# Fitting a nanobody to a helical patch of methionines and amides

How do you grip a surface that is partly greasy and partly polar? This site, on a putative membrane protein from Pontibacter, is mostly helical, with methionine, isoleucine and leucine scattered among glutamines and other polar residues. A binder has to cover the hydrocarbon while leaving the polar groups with hydrogen-bond partners or access to water.

Our binder is a nanobody (VHH). All structures and binding effects here are a computer model's educated guesses, not measurements.

Target sequence: MKRAKDLRWRLLLLFVPLAFLAACDDDDDDDIDLPRLTAQEFVQRAAASDMFEIQTGNMALQKSTMQEVRDFAQEIVTDHTASSQELMTLAQQKNLQVPTTLPQDKQAIVSRLDGKTGVPFDKDFADVQEEAHEDAVELYEQAVEDLDDAELRAFAQKTLPALRMHLDHARELDDMTDAL

Starting nanobody: EVQLVESGGGLVQAGGSLRLFCAASGFPVNIFVMAWLRQAPGKRREWVADINVSGKTNYADSVKDRFTISRDNAKNTVSLQMNSLKPEDTAIYFCARATNYNPRGDGWDDDPYTYWGQGTQVTVSS

Each step is compared with the baseline, the best design so far. Numbering runs sequentially along each chain, without an antibody scheme, and residues are the nanobody's unless marked as the target's.

## 1. P28I and V53L

P28 in CDR1 rests on target M51, and V53 in CDR2 lies against target N58 and M59. Would P28I with V53L hurt binding?

Prediction: Yes, badly.

The model cannot place this variant reliably. Both swaps add bulk, so crowding is plausible, but either could be responsible. The start remains the baseline.

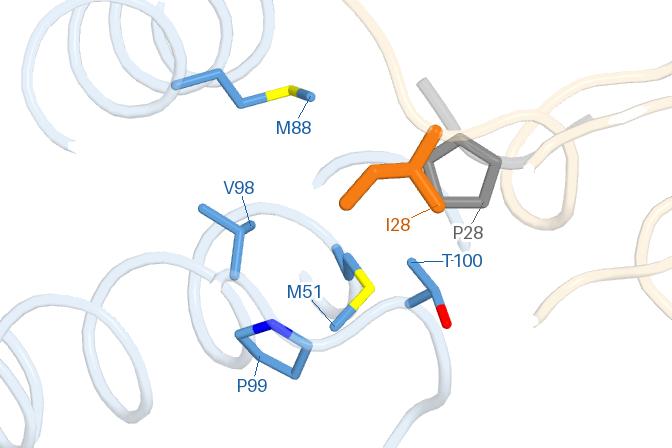
P28I, with the old side chain gray, the new one orange, and target M51, M88, V98, P99 and T100 blue. Only one of the repeated predictions is pictured each time, with dashes for its possible hydrogen bonds; the description keeps to bonds found in a majority of the models.

## 2. N100G

N100 in CDR3 only grazes target Q74. What's the binding verdict on N100G?

Prediction: Favorable, with stronger binding expected.

Glycine brushes target L61 and Q74. With so little new contact, the benefit may come from letting the loop bend or approach more easily. N100G joins the baseline.

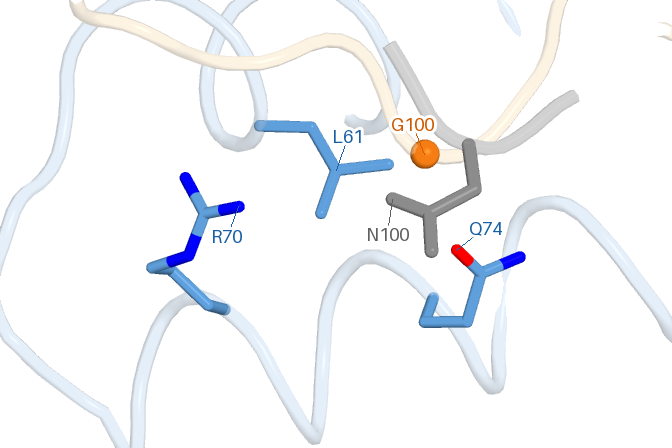
N100G beside target L61, R70 and Q74.

## 3. I31H

I31 in CDR1 nestles among target M51, I54 and Q55, and its backbone hydrogen-bonds to target N58. Does I31H impair binding?

Prediction: Yes, severely.

No dependable bound arrangement emerges. A flat, polar ring is probably a poor match for a largely hydrophobic niche that fits a branched side chain. I31 stays.

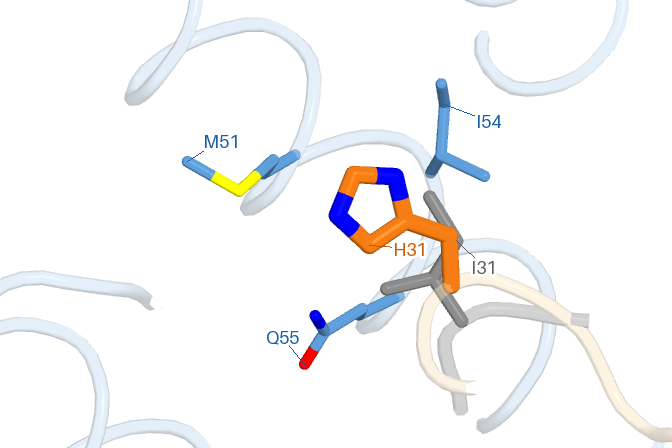
I31H with target M51, I54 and Q55.

## 4. D110N

D110 in CDR3 makes no consistent contact with the target. Would D110N raise or lower binding?

Prediction: Neither; binding likely stays about the same.

Asparagine finds no steady partner either, suggesting that the negative charge here matters little. The swap is not kept.

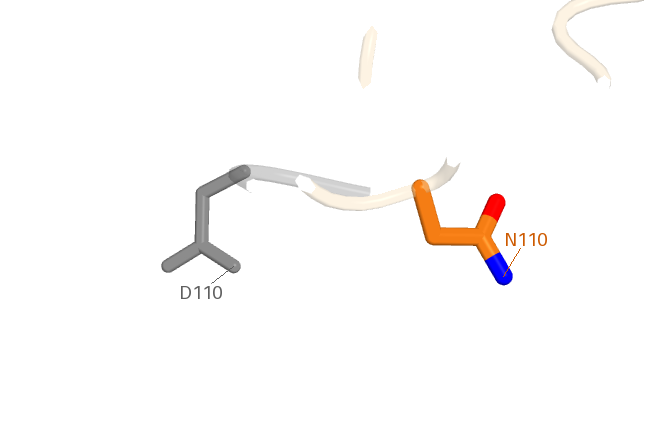
D110N, with the old binder overlaid on the new pose and no target residue near enough to draw.

## 5. Y115F

Y115, at the end of CDR3, lightly touches target Q85. What is the impact of Y115F?

Prediction: Binding strength increases.

Phenylalanine keeps the ring, drops the hydroxyl and has no lasting target contact, so the contacts don't explain the gain. Y115F is carried forward alongside N100G.

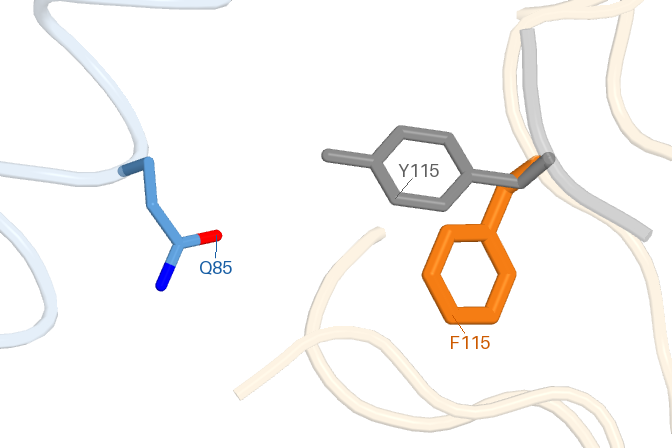
Y115F and target Q85.

## 6. I31V

I31 sets its branched side chain against target M51, I54 and Q55. Is binding lost with I31V?

Prediction: Yes, it declines sharply.

Valine touches the same residues and keeps the backbone hydrogen bond to target N58. It is one carbon smaller, though, and may fill the space less snugly. Having the same neighbors does not guarantee the same fit.

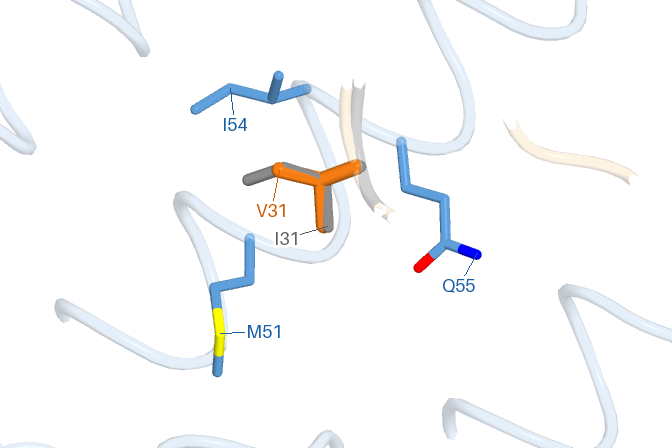
I31V among target M51, I54 and Q55.

## 7. G100S

In the current baseline, the backbone of G100 hydrogen-bonds to target N58. Would G100S hurt how the nanobody sticks?

Prediction: Yes, it should hurt a great deal.

Serine loses that bond and merely skims target Q74. Since asparagine also fares worse than glycine, the loop may need a backbone shape or a close approach that a side chain hinders. G100 stays.

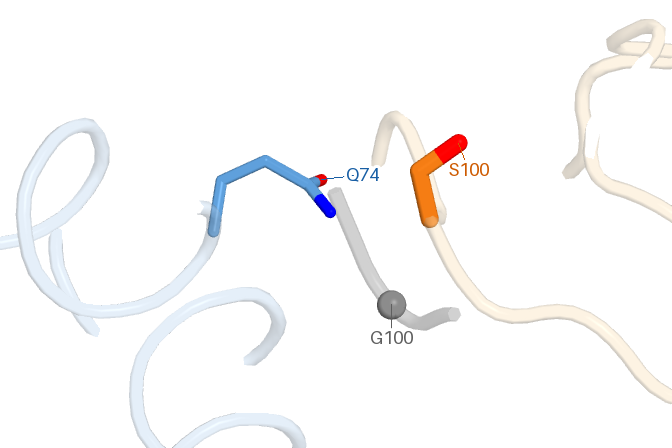
G100S near target Q74, with the old binder overlaid on the new pose.

## 8. S54L

S54 in CDR2 forms a hydrogen bond with target D114. What's the verdict on S54L?

Prediction: Unfavorable, with much weaker binding.

The model no longer settles on a trustworthy complex. A small hydroxyl suits a carboxylate, whereas leucine would likely crowd it with a side chain that cannot hydrogen-bond. The baseline keeps serine.

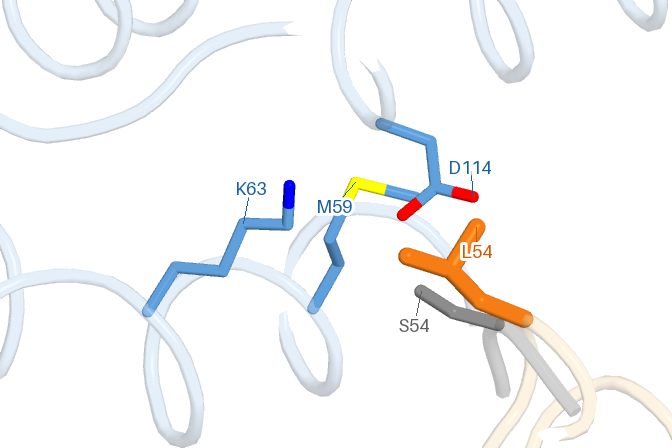
S54L laid onto the earlier pose, with target M59, K63 and D114.

## 9. N30S and R97D

N30 in CDR1 grazes target Q55, and R97 in CDR3 just reaches target T81. Does N30S with R97D impair binding?

Prediction: Yes, heavily.

The nanobody's placement becomes uncertain, which such faint contacts hardly explain. Reversing a charge at the base of CDR3 might disturb the loop, but the swaps are not tested separately. Neither is kept.

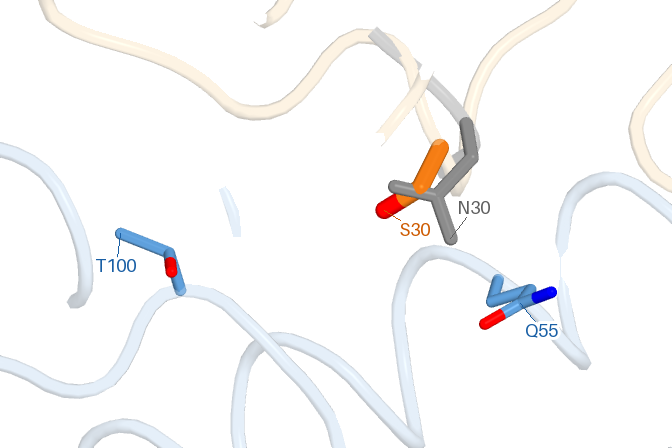
N30S laid onto the earlier pose, with target Q55 and T100.

## 10. P28G

The ring of P28 sits against target M51. Should P28G raise or lower binding?

Prediction: Lower it, most likely by a lot.

The model finds no convincing way to seat this variant. Glycine removes both the ring's hydrocarbon surface and its restraint on the backbone, and either loss could unsettle CDR1. P28 stays.

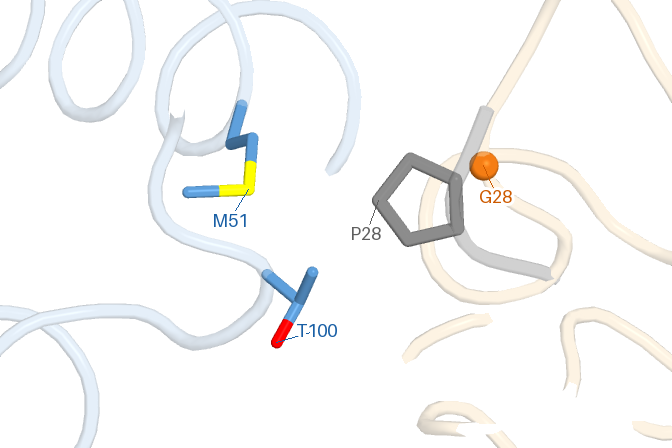
P28G with target M51 and T100.

## 11. P28H

P28 offers target M51 a compact, nonpolar surface. How does P28H affect binding strength?

Prediction: It decreases steeply.

Histidine still meets target M51, adds contact with target T100 and hydrogen-bonds to the backbone of target P99. Those contacts don't account for the drop. Taken with the glycine result, it suggests that proline's rigid shape is what counts. The swap is dropped.

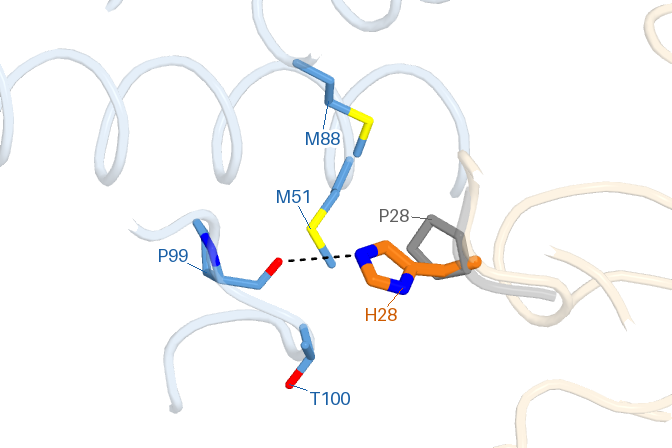
P28H with target M51, M88, P99 and T100.

## 12. V33L

V33 in CDR1 makes glancing contact with target Q62. Is binding lost with V33L?

Prediction: No, it's essentially preserved.

Leucine has no persistent target contact, so that light touch seems dispensable. With no clear gain, the baseline keeps valine.

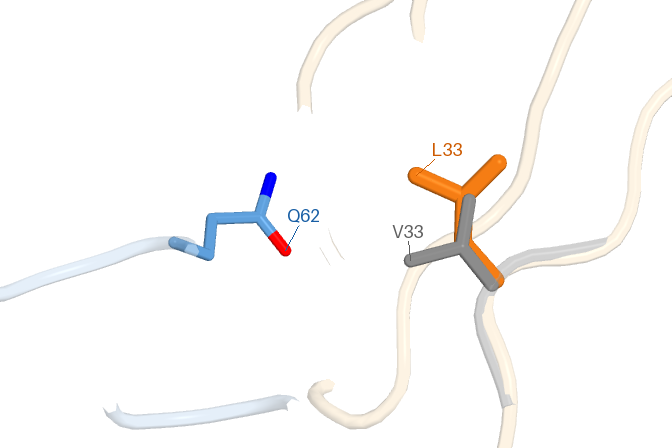
V33L and target Q62.

## 13. I31L

I31 contacts target M51, I54 and Q55, and leucine offers the same atoms branched differently. Would I31L hurt binding?

Prediction: Yes, it's expected to hurt greatly.

Leucine keeps those neighbors and the backbone bond to target N58. Elsewhere, however, P28 loses contact with target M51, and Y101 with target R70. Moving the branch may shift how the whole nanobody sits. Isoleucine stays.

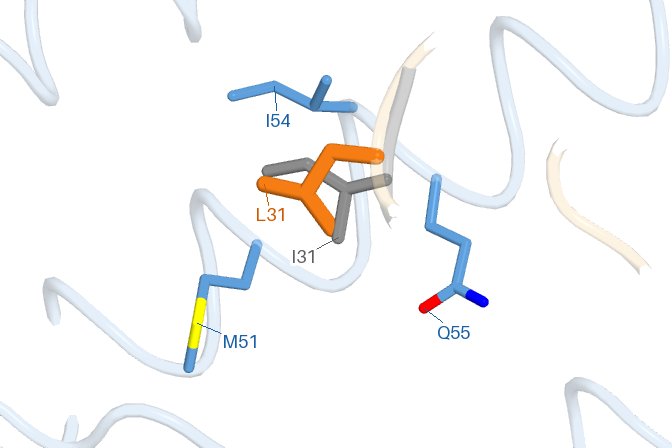
I31L against target M51, I54 and Q55.

## 14. D110E

D110 has no regular partner on the target. What's the verdict on D110E, which lengthens the side chain and keeps its charge?

Prediction: Indifferent, with no real change in binding.

Glutamate also fails to engage the target steadily. The contact between Y101 and target R70 disappears at no apparent cost, hinting that it contributes little. The baseline is unchanged.

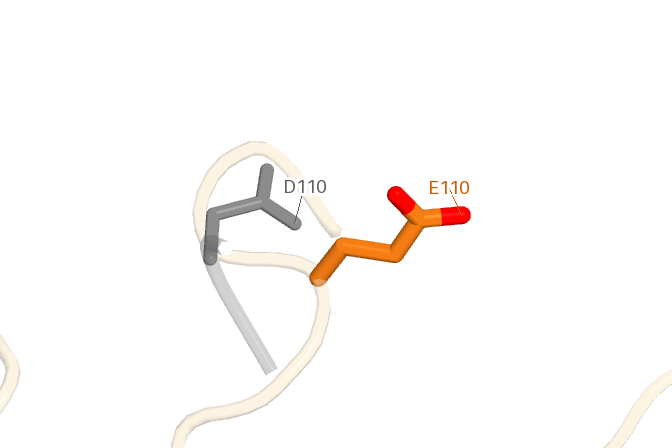
D110E, with no target residue close enough to draw.

## 15. Y101N and N102K

In CDR3, Y101 leans on target R70, while N102 has no stable target contact. Does Y101N with N102K impair binding?

Prediction: No, it should improve binding.

N101 brushes target L61 and Q62, and K102 just reaches target L61. The loop may sit more comfortably, but these light contacts give no clear explanation, and neither swap can take sole credit. Both enter the baseline.

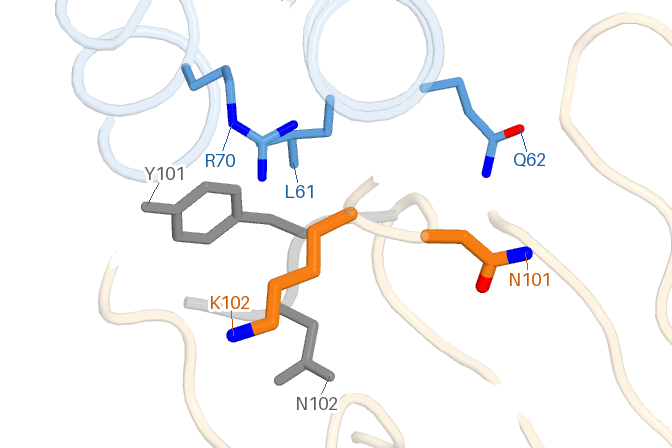
Y101N and N102K with target L61, Q62 and R70, the old binder overlaid on the new pose.

## 16. I31L on the updated baseline

With CDR3 altered, I31 still lies among target M51, I54 and Q55. Would I31L now raise or lower binding?

Prediction: Lower it, again by a wide margin.

Leucine retains the local contacts and the backbone bond, but P28 separates from target M51 and V53 from target N58. The P28 contact is lost in both leucine variants, supporting the idea that the shape of residue 31 helps position the rest of CDR1. The swap is not kept.

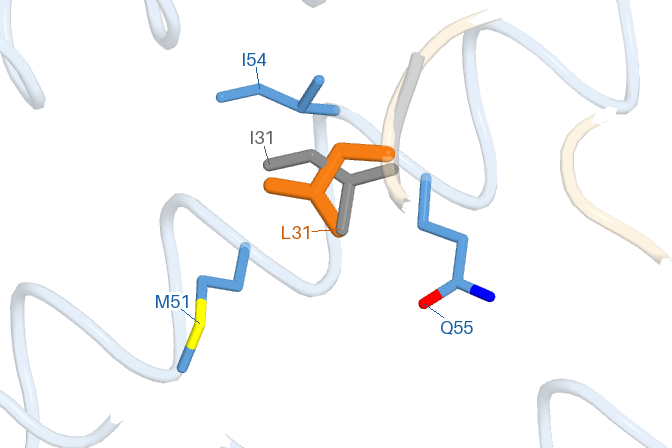
I31L with target M51, I54 and Q55.

## What this target wants

The best design carries N100G, Y101N, N102K and Y115F. It is predicted to bind far better than the start, and its interface is modelled with confidence.

Final nanobody: EVQLVESGGGLVQAGGSLRLFCAASGFPVNIFVMAWLRQAPGKRREWVADINVSGKTNYADSVKDRFTISRDNAKNTVSLQMNSLKPEDTAIYFCARATGNKPRGDGWDDDPYTFWGQGTQVTVSS

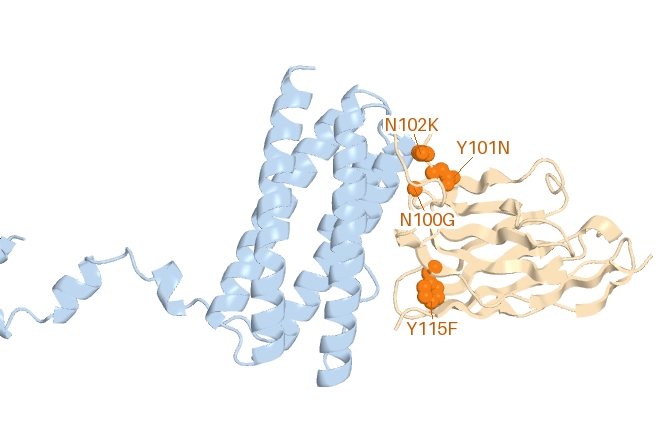
The whole final complex, with the target pale blue, the binder pale orange and side chains that differ from the start as orange spheres.

The predictions favor a precisely shaped hydrophobic CDR1. That means a rigid proline at 28 against target M51, and an isoleucine at 31 among target M51, I54 and Q55, its backbone bonded to target N58. F32 extends the patch over target I54 and T81, and framework V2 meets target Q85, though neither is varied here.

In CDR2, the favored arrangement pairs polar with polar: a small hydrogen-bonding serine at 54 for target D114, and the untested N52 for target Q62. Between them, V53 covers target N58 and M59.

All the predicted gains come from CDR3. The model prefers glycine at 100, whose backbone also bonds to target N58, along with the N101 and K102 pair and phenylalanine at 115. Positions 33 and 110 tolerate the conservative swaps tried.

The predictions argue against replacing P28, adding a side chain at 100, putting a bulky hydrophobe at 54 or combining N30S with R97D. They also warn against treating similar hydrophobes as interchangeable at 31, where both valine and leucine fall far short of isoleucine.